The target is a Tol-pal system-associated acyl-CoA thioesterase from Pseudomonadota. The site combines a pair of loops with the neighbouring strands, where nonpolar patches lie among basic side chains.

Target sequence: MSMISFVLPVRVYLEDTDAQGRVYNASYMRFFERARTEWLRSQGLDHVTLQESERISLVLSDIRINFLGPAWLDDQLHVSAELTKVSSVRFFFNQSVRRKSIHGEIVCQAIAKVACVDTLTGKPKRFSSGLFNDLRIDERQV

We start from a 64-residue, three-helix minibinder: QAWTPEELAEVMRAYDAFQEANPGIDDLVARGNPEAKALVDGFLDRMDAKIDARQEEERRRRRR

This is the structural model for those sequences.
């Protein structure tokens, strides 16, 4: 409850799969990114507004992915993004992909580190104070 | 003059060490503490200067 998470339903399309209908490993990176974007939206923000109003771009700086099982064409996937840590310059996420239901088998999981950078220069940028206040105040390892 | 992914990764690792040396600093920044903000901004300014200087030296070497 205190940790902020989001679960995105994703339908596997032909473009996500190989000739046998198995989801490409690389497709999971796109699913994870969408889930993080919708997590951001659930906080009242989006990439365009951050870029235009704050000159902040969020850039994936590191991701570790474990591929644990297959997913197939036309599967309904549940892609989670759980914020586990916030620093002045980065968000840290635990993410998973489950088949069929939100309680289904985990087929992929990841730890993603997302850096805050200046949109024009790519240099690391500290979050402005009020922009993400509510996120950090609740992050006491409850 | 944009930073490469490798330069960003270097600075993120250095930030981890800075954070370890300054426990609780991100919480203080989130609460609006001006001294904590100045420490983080000072760290980022020093990293900016370090990377910018390295890029300029590389450009000079290539022009010779």
């Amino acid at each position: 409850m205190s940790m902020i998470s989001f679960v995105l339903p994703v339908r596997v399309y032909l473009e996500d799969t190989d000739a046998q209908g198995r989801v490409y490993n690389a497709s999971y990176m796109r699913f994870f990114e969408r889930a993080r974007t919708e997590w951001l939206r659930s906080q009242g923000l989006d990439h365009v507004t951050l870029q235009e109003s704050e000159r902040i771009s969020l850039v994936l700086s590191d991701i570790r992915i474990n591929f644990l099982g297959p997913a197939w064409l036309d599967d309904q996937l549940h892609v989670s993004a759980e914020l586990t840590k916030v620093s002045s310059v980065r968000f840290f996420f635990n993410q998973s992909v489950r088949r069929k239901s939100i309680h289904g088998e985990i087929v992929c999981q990841a730890i993603a580190k997302v850096a805050c950078v200046d949109t024009l220069t790519g240099k690391p940028k500290r979050f402005s104070s009020g922009l993400f206040n509510d996120l950090r105040i609740d992050e006491r390892q409850v | 003059q944009a930073w490469t992914p490798e330069e960003l990764a270097e600075v993120m690792r250095a930030y981890d060490a800075f954070q370890e040396a300054n426990p609780g600093i991100d919480d203080l920044v989130a609460r609006g503490n001006p001294e904590a903000k100045a420490l983080v901004d000072g760290f980022l300014d020093r990293m900016d200067a370090k990377i910018d200087a390295r890029q300029e030296e590389e450009r000079r070497r290539r022009r010779r």

At the outset, the binder's nonpolar residues cover the target's Val89, Val117 and Pro124, while its aspartates pair with the target's Arg90, Lys123 and Arg126. Every structure and binding outcome here is computed, and none is measured. Each mutant is compared with the parent sequence, the best design so far, and mutations always refer to the binder.

## Position 52

After Asp52Leu, the binder is predicted to hold the target about as tightly as the parent sequence does. The helix 3 salt bridge to the target's Lys123 disappears, and leucine finds no lasting partner. Binder Leu44 also loses its packing on target Arg126. The bridge seems dispensable, but the parent stays.

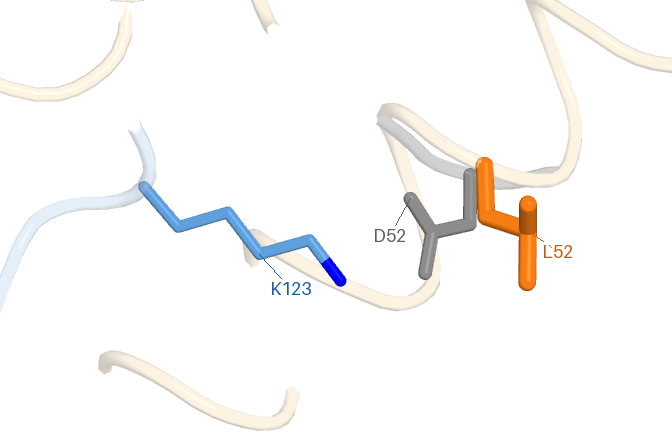
Asp52Leu beside target Lys123, with the old side chain gray, the new one orange and target residues blue. Only one of the repeated predictions is pictured each time, with dashes for its possible hydrogen bonds; a bond that most other predictions lack is treated as absent in the text.

## Positions 2 and 8

Ala2Asp + Leu8Glu is expected to weaken binding greatly, and yields no reliable model of the complex. Ala2 only grazes the target's Thr121, whereas Leu8, in helix 1, rests on its Val117 and Pro124. A carboxylate on that nonpolar patch is the likelier problem, though the mutations aren't separated.

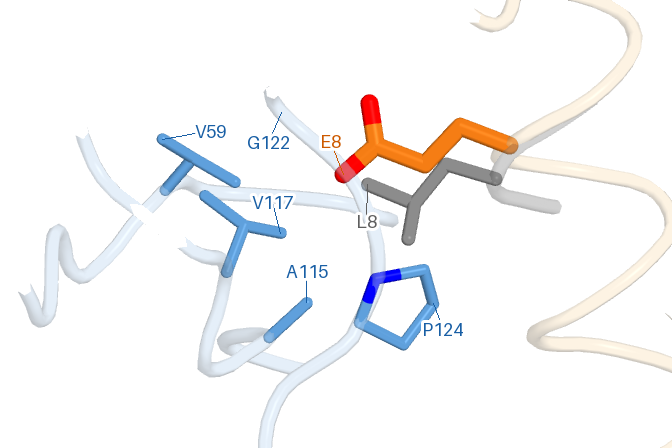
Leu8Glu among target Val59, Ala115, Val117, Gly122 and Pro124.

## Positions 37 and 48

Should the binder carry Lys37Val + Asp48Ala, its predicted affinity rises. In helix 3, valine packs against the target's Arg126 as lysine did, perhaps relieving repulsion between positive charges. Position 48 still just brushes target Lys123. Binder Met12, Val29 and Leu44 gain contacts with target Ala115, Ser129 and Lys125, respectively, while Trp3 loses its backbone hydrogen bond to target Thr121. Both mutations are carried forward.

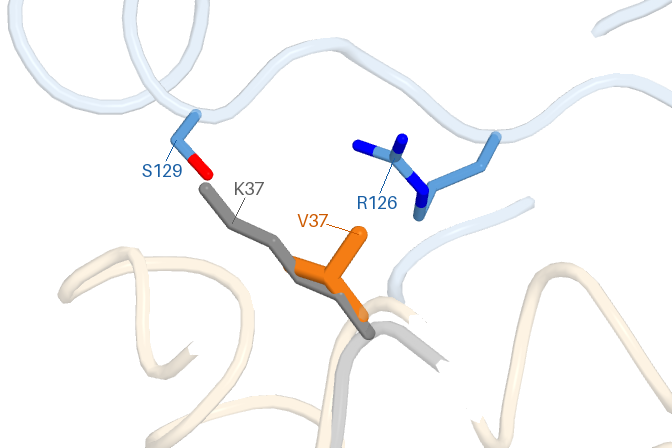
Lys37Val with target Arg126 and Ser129.

## Position 48

Within the binder, Ala48Asn leaves the computed affinity essentially unaltered. Asparagine only skims the target's Lys123 and Pro124. Elsewhere, binder Gln19 picks up a hydrogen bond to target Lys85, without evident benefit, so Ala48 stays.

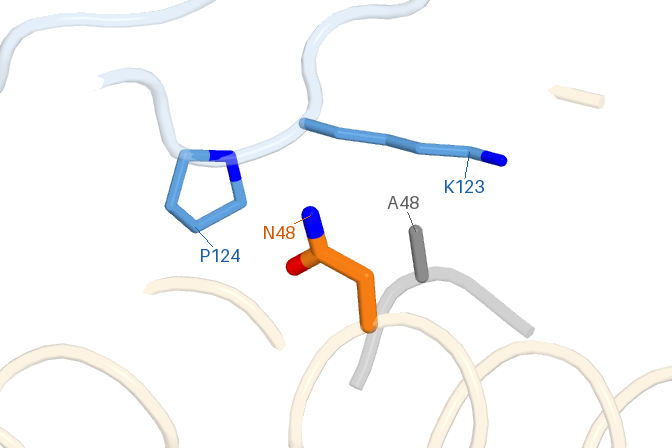
Ala48Asn next to target Lys123 and Pro124.

## Positions 12 and 29

With Met12Tyr + Val29Lys, the modelled interaction is severely undermined, and the binder cannot be placed with confidence. Met12 fits among the target's Val89, Arg90, Ala115 and Pro124, where a rigid ring may be too bulky. Val29, in helix 2, lies against target Arg126, which could repel a lysine. Either might be responsible.

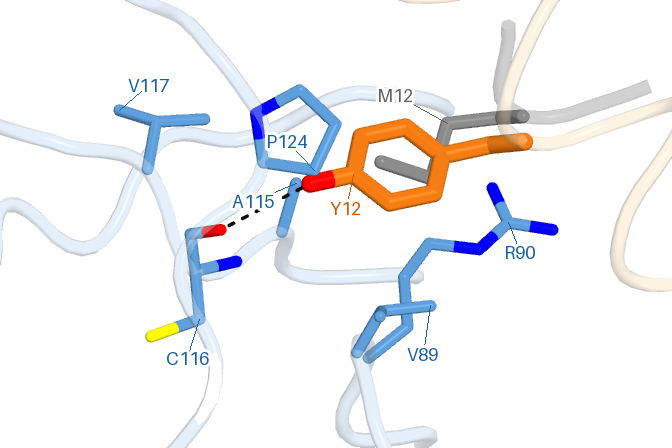
Met12Tyr among target Val89, Arg90, Ala115, Cys116, Val117 and Pro124.

## Positions 15 and 26

After Tyr15Leu + Asp26Asn, the predicted grip is far looser than the parent's. Leucine hardly reaches the target's Val89, which the tyrosine covered. Asparagine stays against target Ser87 but loses aspartate's hydrogen bonds to the backbone and side chain of Ser88, perhaps because a neutral amide is a poorer acceptor. Helix 1 also gives up packing on target Ala115 and Pro124, and minor gains elsewhere don't compensate.

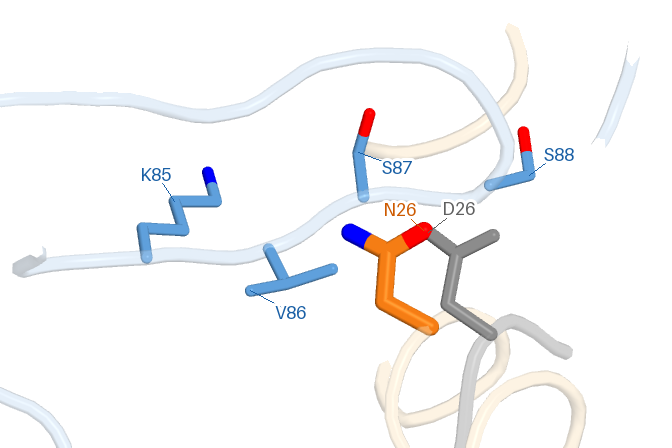
Asp26Asn beside target Lys85, Val86, Ser87 and Ser88.

## Positions 19 and 44

Gln19Val + Leu44Asn is expected to weaken binding sharply, with no trustworthy binding mode emerging. Gln19 is marginal, near the target's Lys85 and Ser87, but Leu44 nestles against its Val89, Lys125 and Arg126. I suspect the polar amide at 44, since lysine and arginine offer long hydrocarbon stems that suit a nonpolar partner.

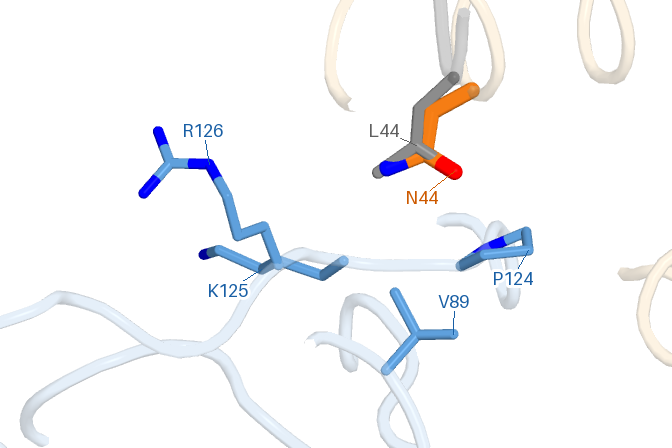
Leu44Asn with target Val89, Pro124, Lys125 and Arg126.

## Positions 3 and 48

Should the binder carry Trp3Tyr + Ala48Asp, its computed affinity holds steady. In the N-terminal loop, tyrosine covers the target's Lys123 and Pro124 as tryptophan did, and the restored Asp48 forms a salt bridge with Lys123. Binder Ala2 gains a backbone hydrogen bond to target Thr121, while Leu8 slips off target Val117. The parent is kept.

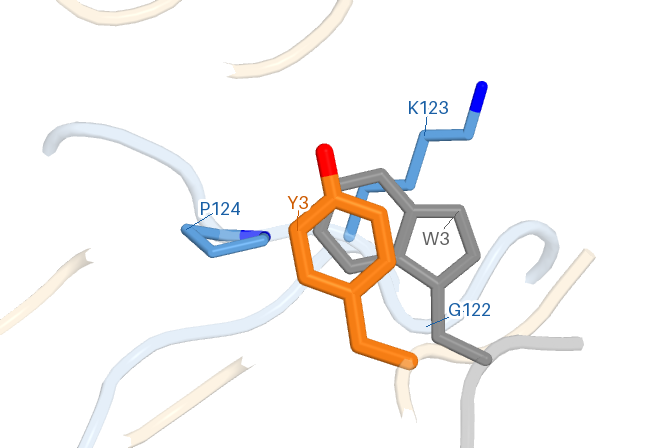
Trp3Tyr against target Gly122, Lys123 and Pro124.

## Position 8

Within the binder, Leu8Ile increases predicted affinity. Leucine touched the target's Ala115, Val117 and Pro124, whereas isoleucine settles on Val59 and Val117. With size and hydrophobicity unchanged, the branched shape presumably fits these strand residues better. Ile8 joins the parent sequence.

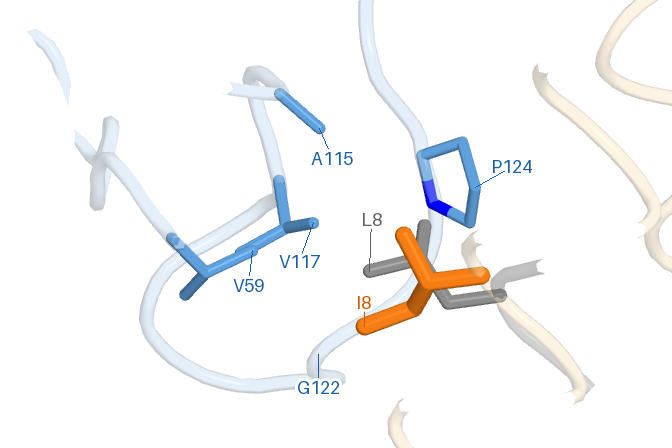
Leu8Ile among target Val59, Ala115, Val117, Gly122 and Pro124.

## Positions 9 and 44

Due to Ala9Val + Leu44Phe, the computed interaction is badly undermined, leaving no dependable arrangement to inspect. Ala9 scarcely meets the target's Ser61. Phenylalanine keeps position 44 nonpolar but may overfill the space by target Val89, Lys125 and Arg126, although Val9 could contribute too.

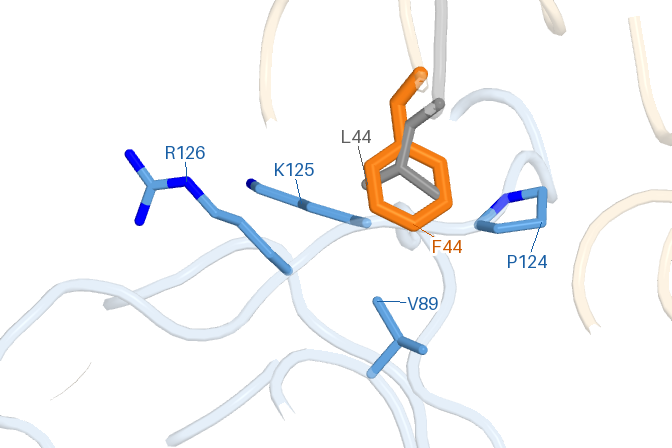
Leu44Phe with target Val89, Pro124, Lys125 and Arg126.

## Positions 44 and 48

After Leu44Trp + Ala48Tyr, the binder is predicted to hold on far more loosely, and its placement is uncertain. Two large rings now sit one helical turn apart, replacing a well-packed leucine and an alanine that barely reached the target's Lys123. Crowding against that target loop is plausible.

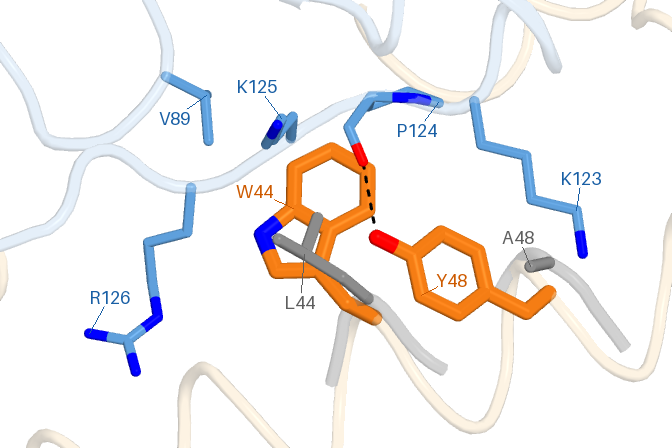
Leu44Trp + Ala48Tyr with target Val89, Lys123, Pro124, Lys125 and Arg126.

## Positions 3 and 48 again

Trp3Tyr + Ala48Asn is expected to improve binding. Tyr3 preserves the packing on the target's Lys123 and Pro124, Asn48 now hydrogen-bonds to the Pro124 backbone, and binder Tyr15 gains a hydrogen bond to target Ser88. Both mutations appeared in neutral mutants before Ile8 arrived, so the benefit may depend on their pairing or on that background. Both are adopted.

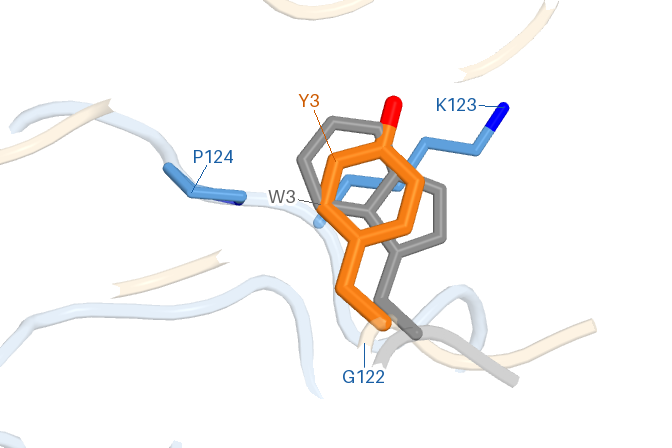
Trp3Tyr beside target Gly122, Lys123 and Pro124.

## Positions 19 and 27

Should the binder carry Gln19Glu + Asp27Arg, its modelled affinity rises. Glutamate turns a glancing contact in helix 1 into a salt bridge with the target's Lys85. In helix 2, arginine reaches the target's C-terminal Val142, where aspartate had no steady partner. Either contact could help, and both mutations enter the parent sequence.

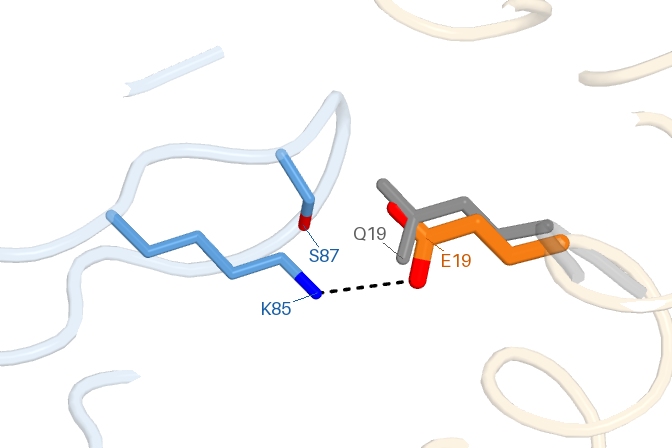
Gln19Glu with target Lys85 and Ser87.

## Positions 29 and 52

Within the binder, Val29Ala + Asp52Ser decreases predicted affinity. Ala29 retains the backbone hydrogen bond to the target's Ser129, and Ser52 trades the salt bridge with target Lys123 for a hydrogen bond. Binder Ala30 and Asp41 lose packing on target Phe132 and Arg126, respectively. Since Asp52Leu was tolerated earlier, the smaller residue at 29 is my tentative suspect.

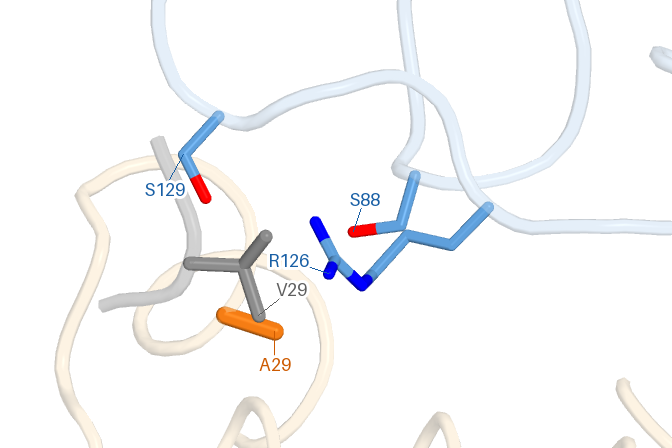
Val29Ala near target Ser88, Arg126 and Ser129.

## Positions 3 and 37

With Tyr3Met + Val37Leu, the modelled interaction is about as strong as before. Methionine takes over the packing on the target's Lys123 and Pro124, and leucine that on Arg126. Extra contacts, including binder Val29 on target Phe132, bring no clear gain. Both positions seem to accept various nonpolar shapes, and the parent stands.

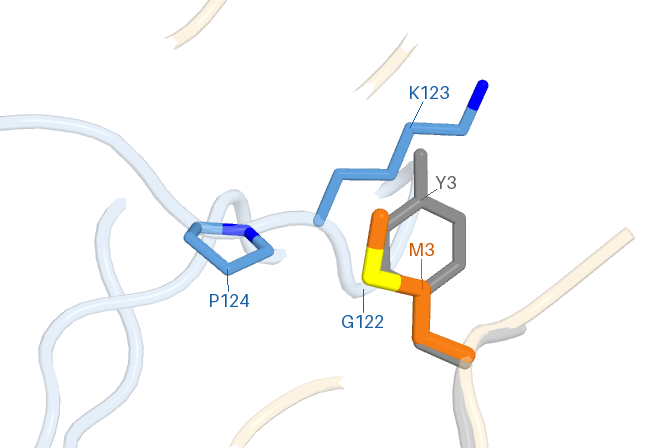
Tyr3Met against target Gly122, Lys123 and Pro124.

## Positions 15 and 19

After Tyr15Arg + Glu19Lys, the predicted hold is much looser, and the binder shifts on the target. Arginine loses tyrosine's hydrogen bond to target Ser88 and most of its contact with Val89. Lysine breaks the salt bridge with target Lys85, and binder Leu44 leaves target Arg126. Added positive charge probably suits this basic surface poorly.

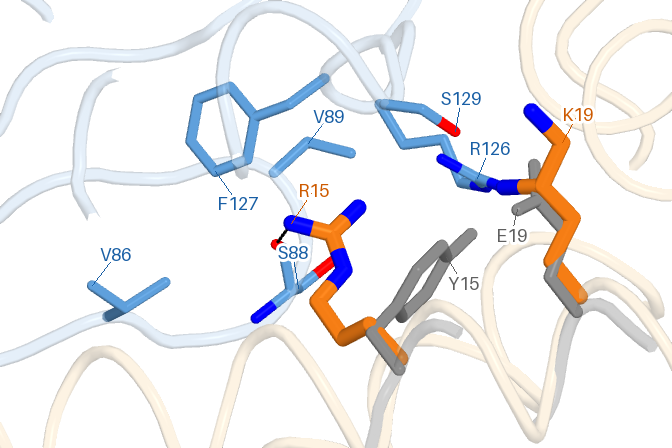
Tyr15Arg + Glu19Lys, with the old binder laid onto the new pose, near target Val86, Ser88, Val89, Arg126, Phe127 and Ser129.

## Positions 37 and 44

Val37Gln + Leu44Trp is expected to weaken binding substantially. Glutamine only grazes the target's Arg126, and tryptophan lies on Val89 and Pro124, abandoning Lys125 and Arg126. Binder Val40 also loses target Arg126, and Val29 its hydrogen bond to target Ser129. The large ring may be prying helix 3 away, though Gln37 could share the blame.

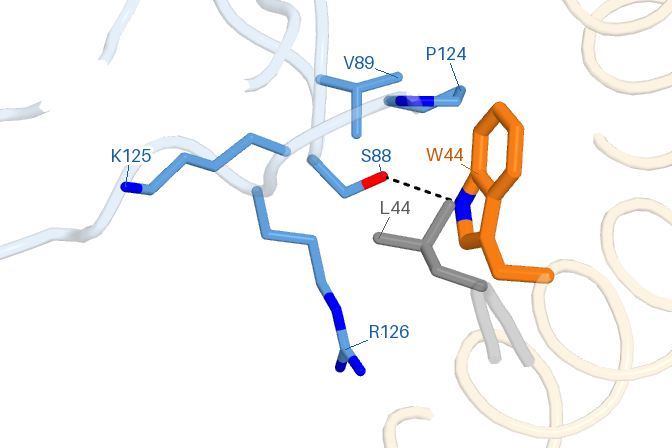
Leu44Trp with target Ser88, Val89, Pro124, Lys125 and Arg126.

## What the target wants

The best design overall carries Trp3Tyr + Leu8Ile + Gln19Glu + Asp27Arg + Lys37Val + Asp48Asn. It is predicted to bind far better than the starting design, with a confidently modelled interface.

Final sequence: QAYTPEEIAEVMRAYDAFEEANPGIDRLVARGNPEAVALVDGFLDRMNAKIDARQEEERRRRRR

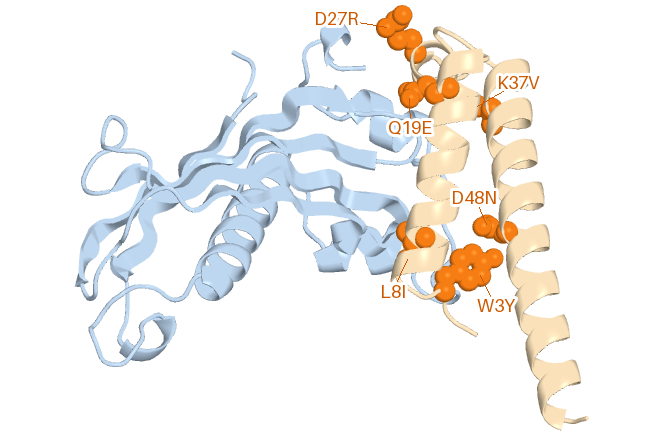
The final complex, with the target pale blue, the binder pale orange and side chains that differ from the start as orange spheres.

The predictions favor a nonpolar centre, with binder Val11, Met12, Tyr15 and Leu44 covering the target's Val89 and Pro124, and Val37 and Val40 along its Arg126. Binder position 3 accepts tryptophan, tyrosine or methionine. Position 8 prefers isoleucine to leucine, although it makes no steady contact in the final model.

Around that centre, they favor acidic partners for basic residues: binder Asp16, Glu19 and Asp41 meet target Arg90, Lys85 and Arg126, respectively. Asp52's bridge to target Lys123 looks optional. Binder Tyr15 and Asp26 hydrogen-bond to target Ser88, Asn48 to the target's Pro124 backbone, and Val29's backbone to target Ser129, while Arg27 is accommodated by target Val142.

The warnings come from paired mutations, so individual blame is inferred. The predictions argue against charge at binder position 8, a ring at 12, replacing Tyr15 or Asp26, lysine at 19, and lysine or alanine at 29. Most consistently they favor keeping Leu44, since every mutant with a polar or aromatic residue there is predicted to bind far worse.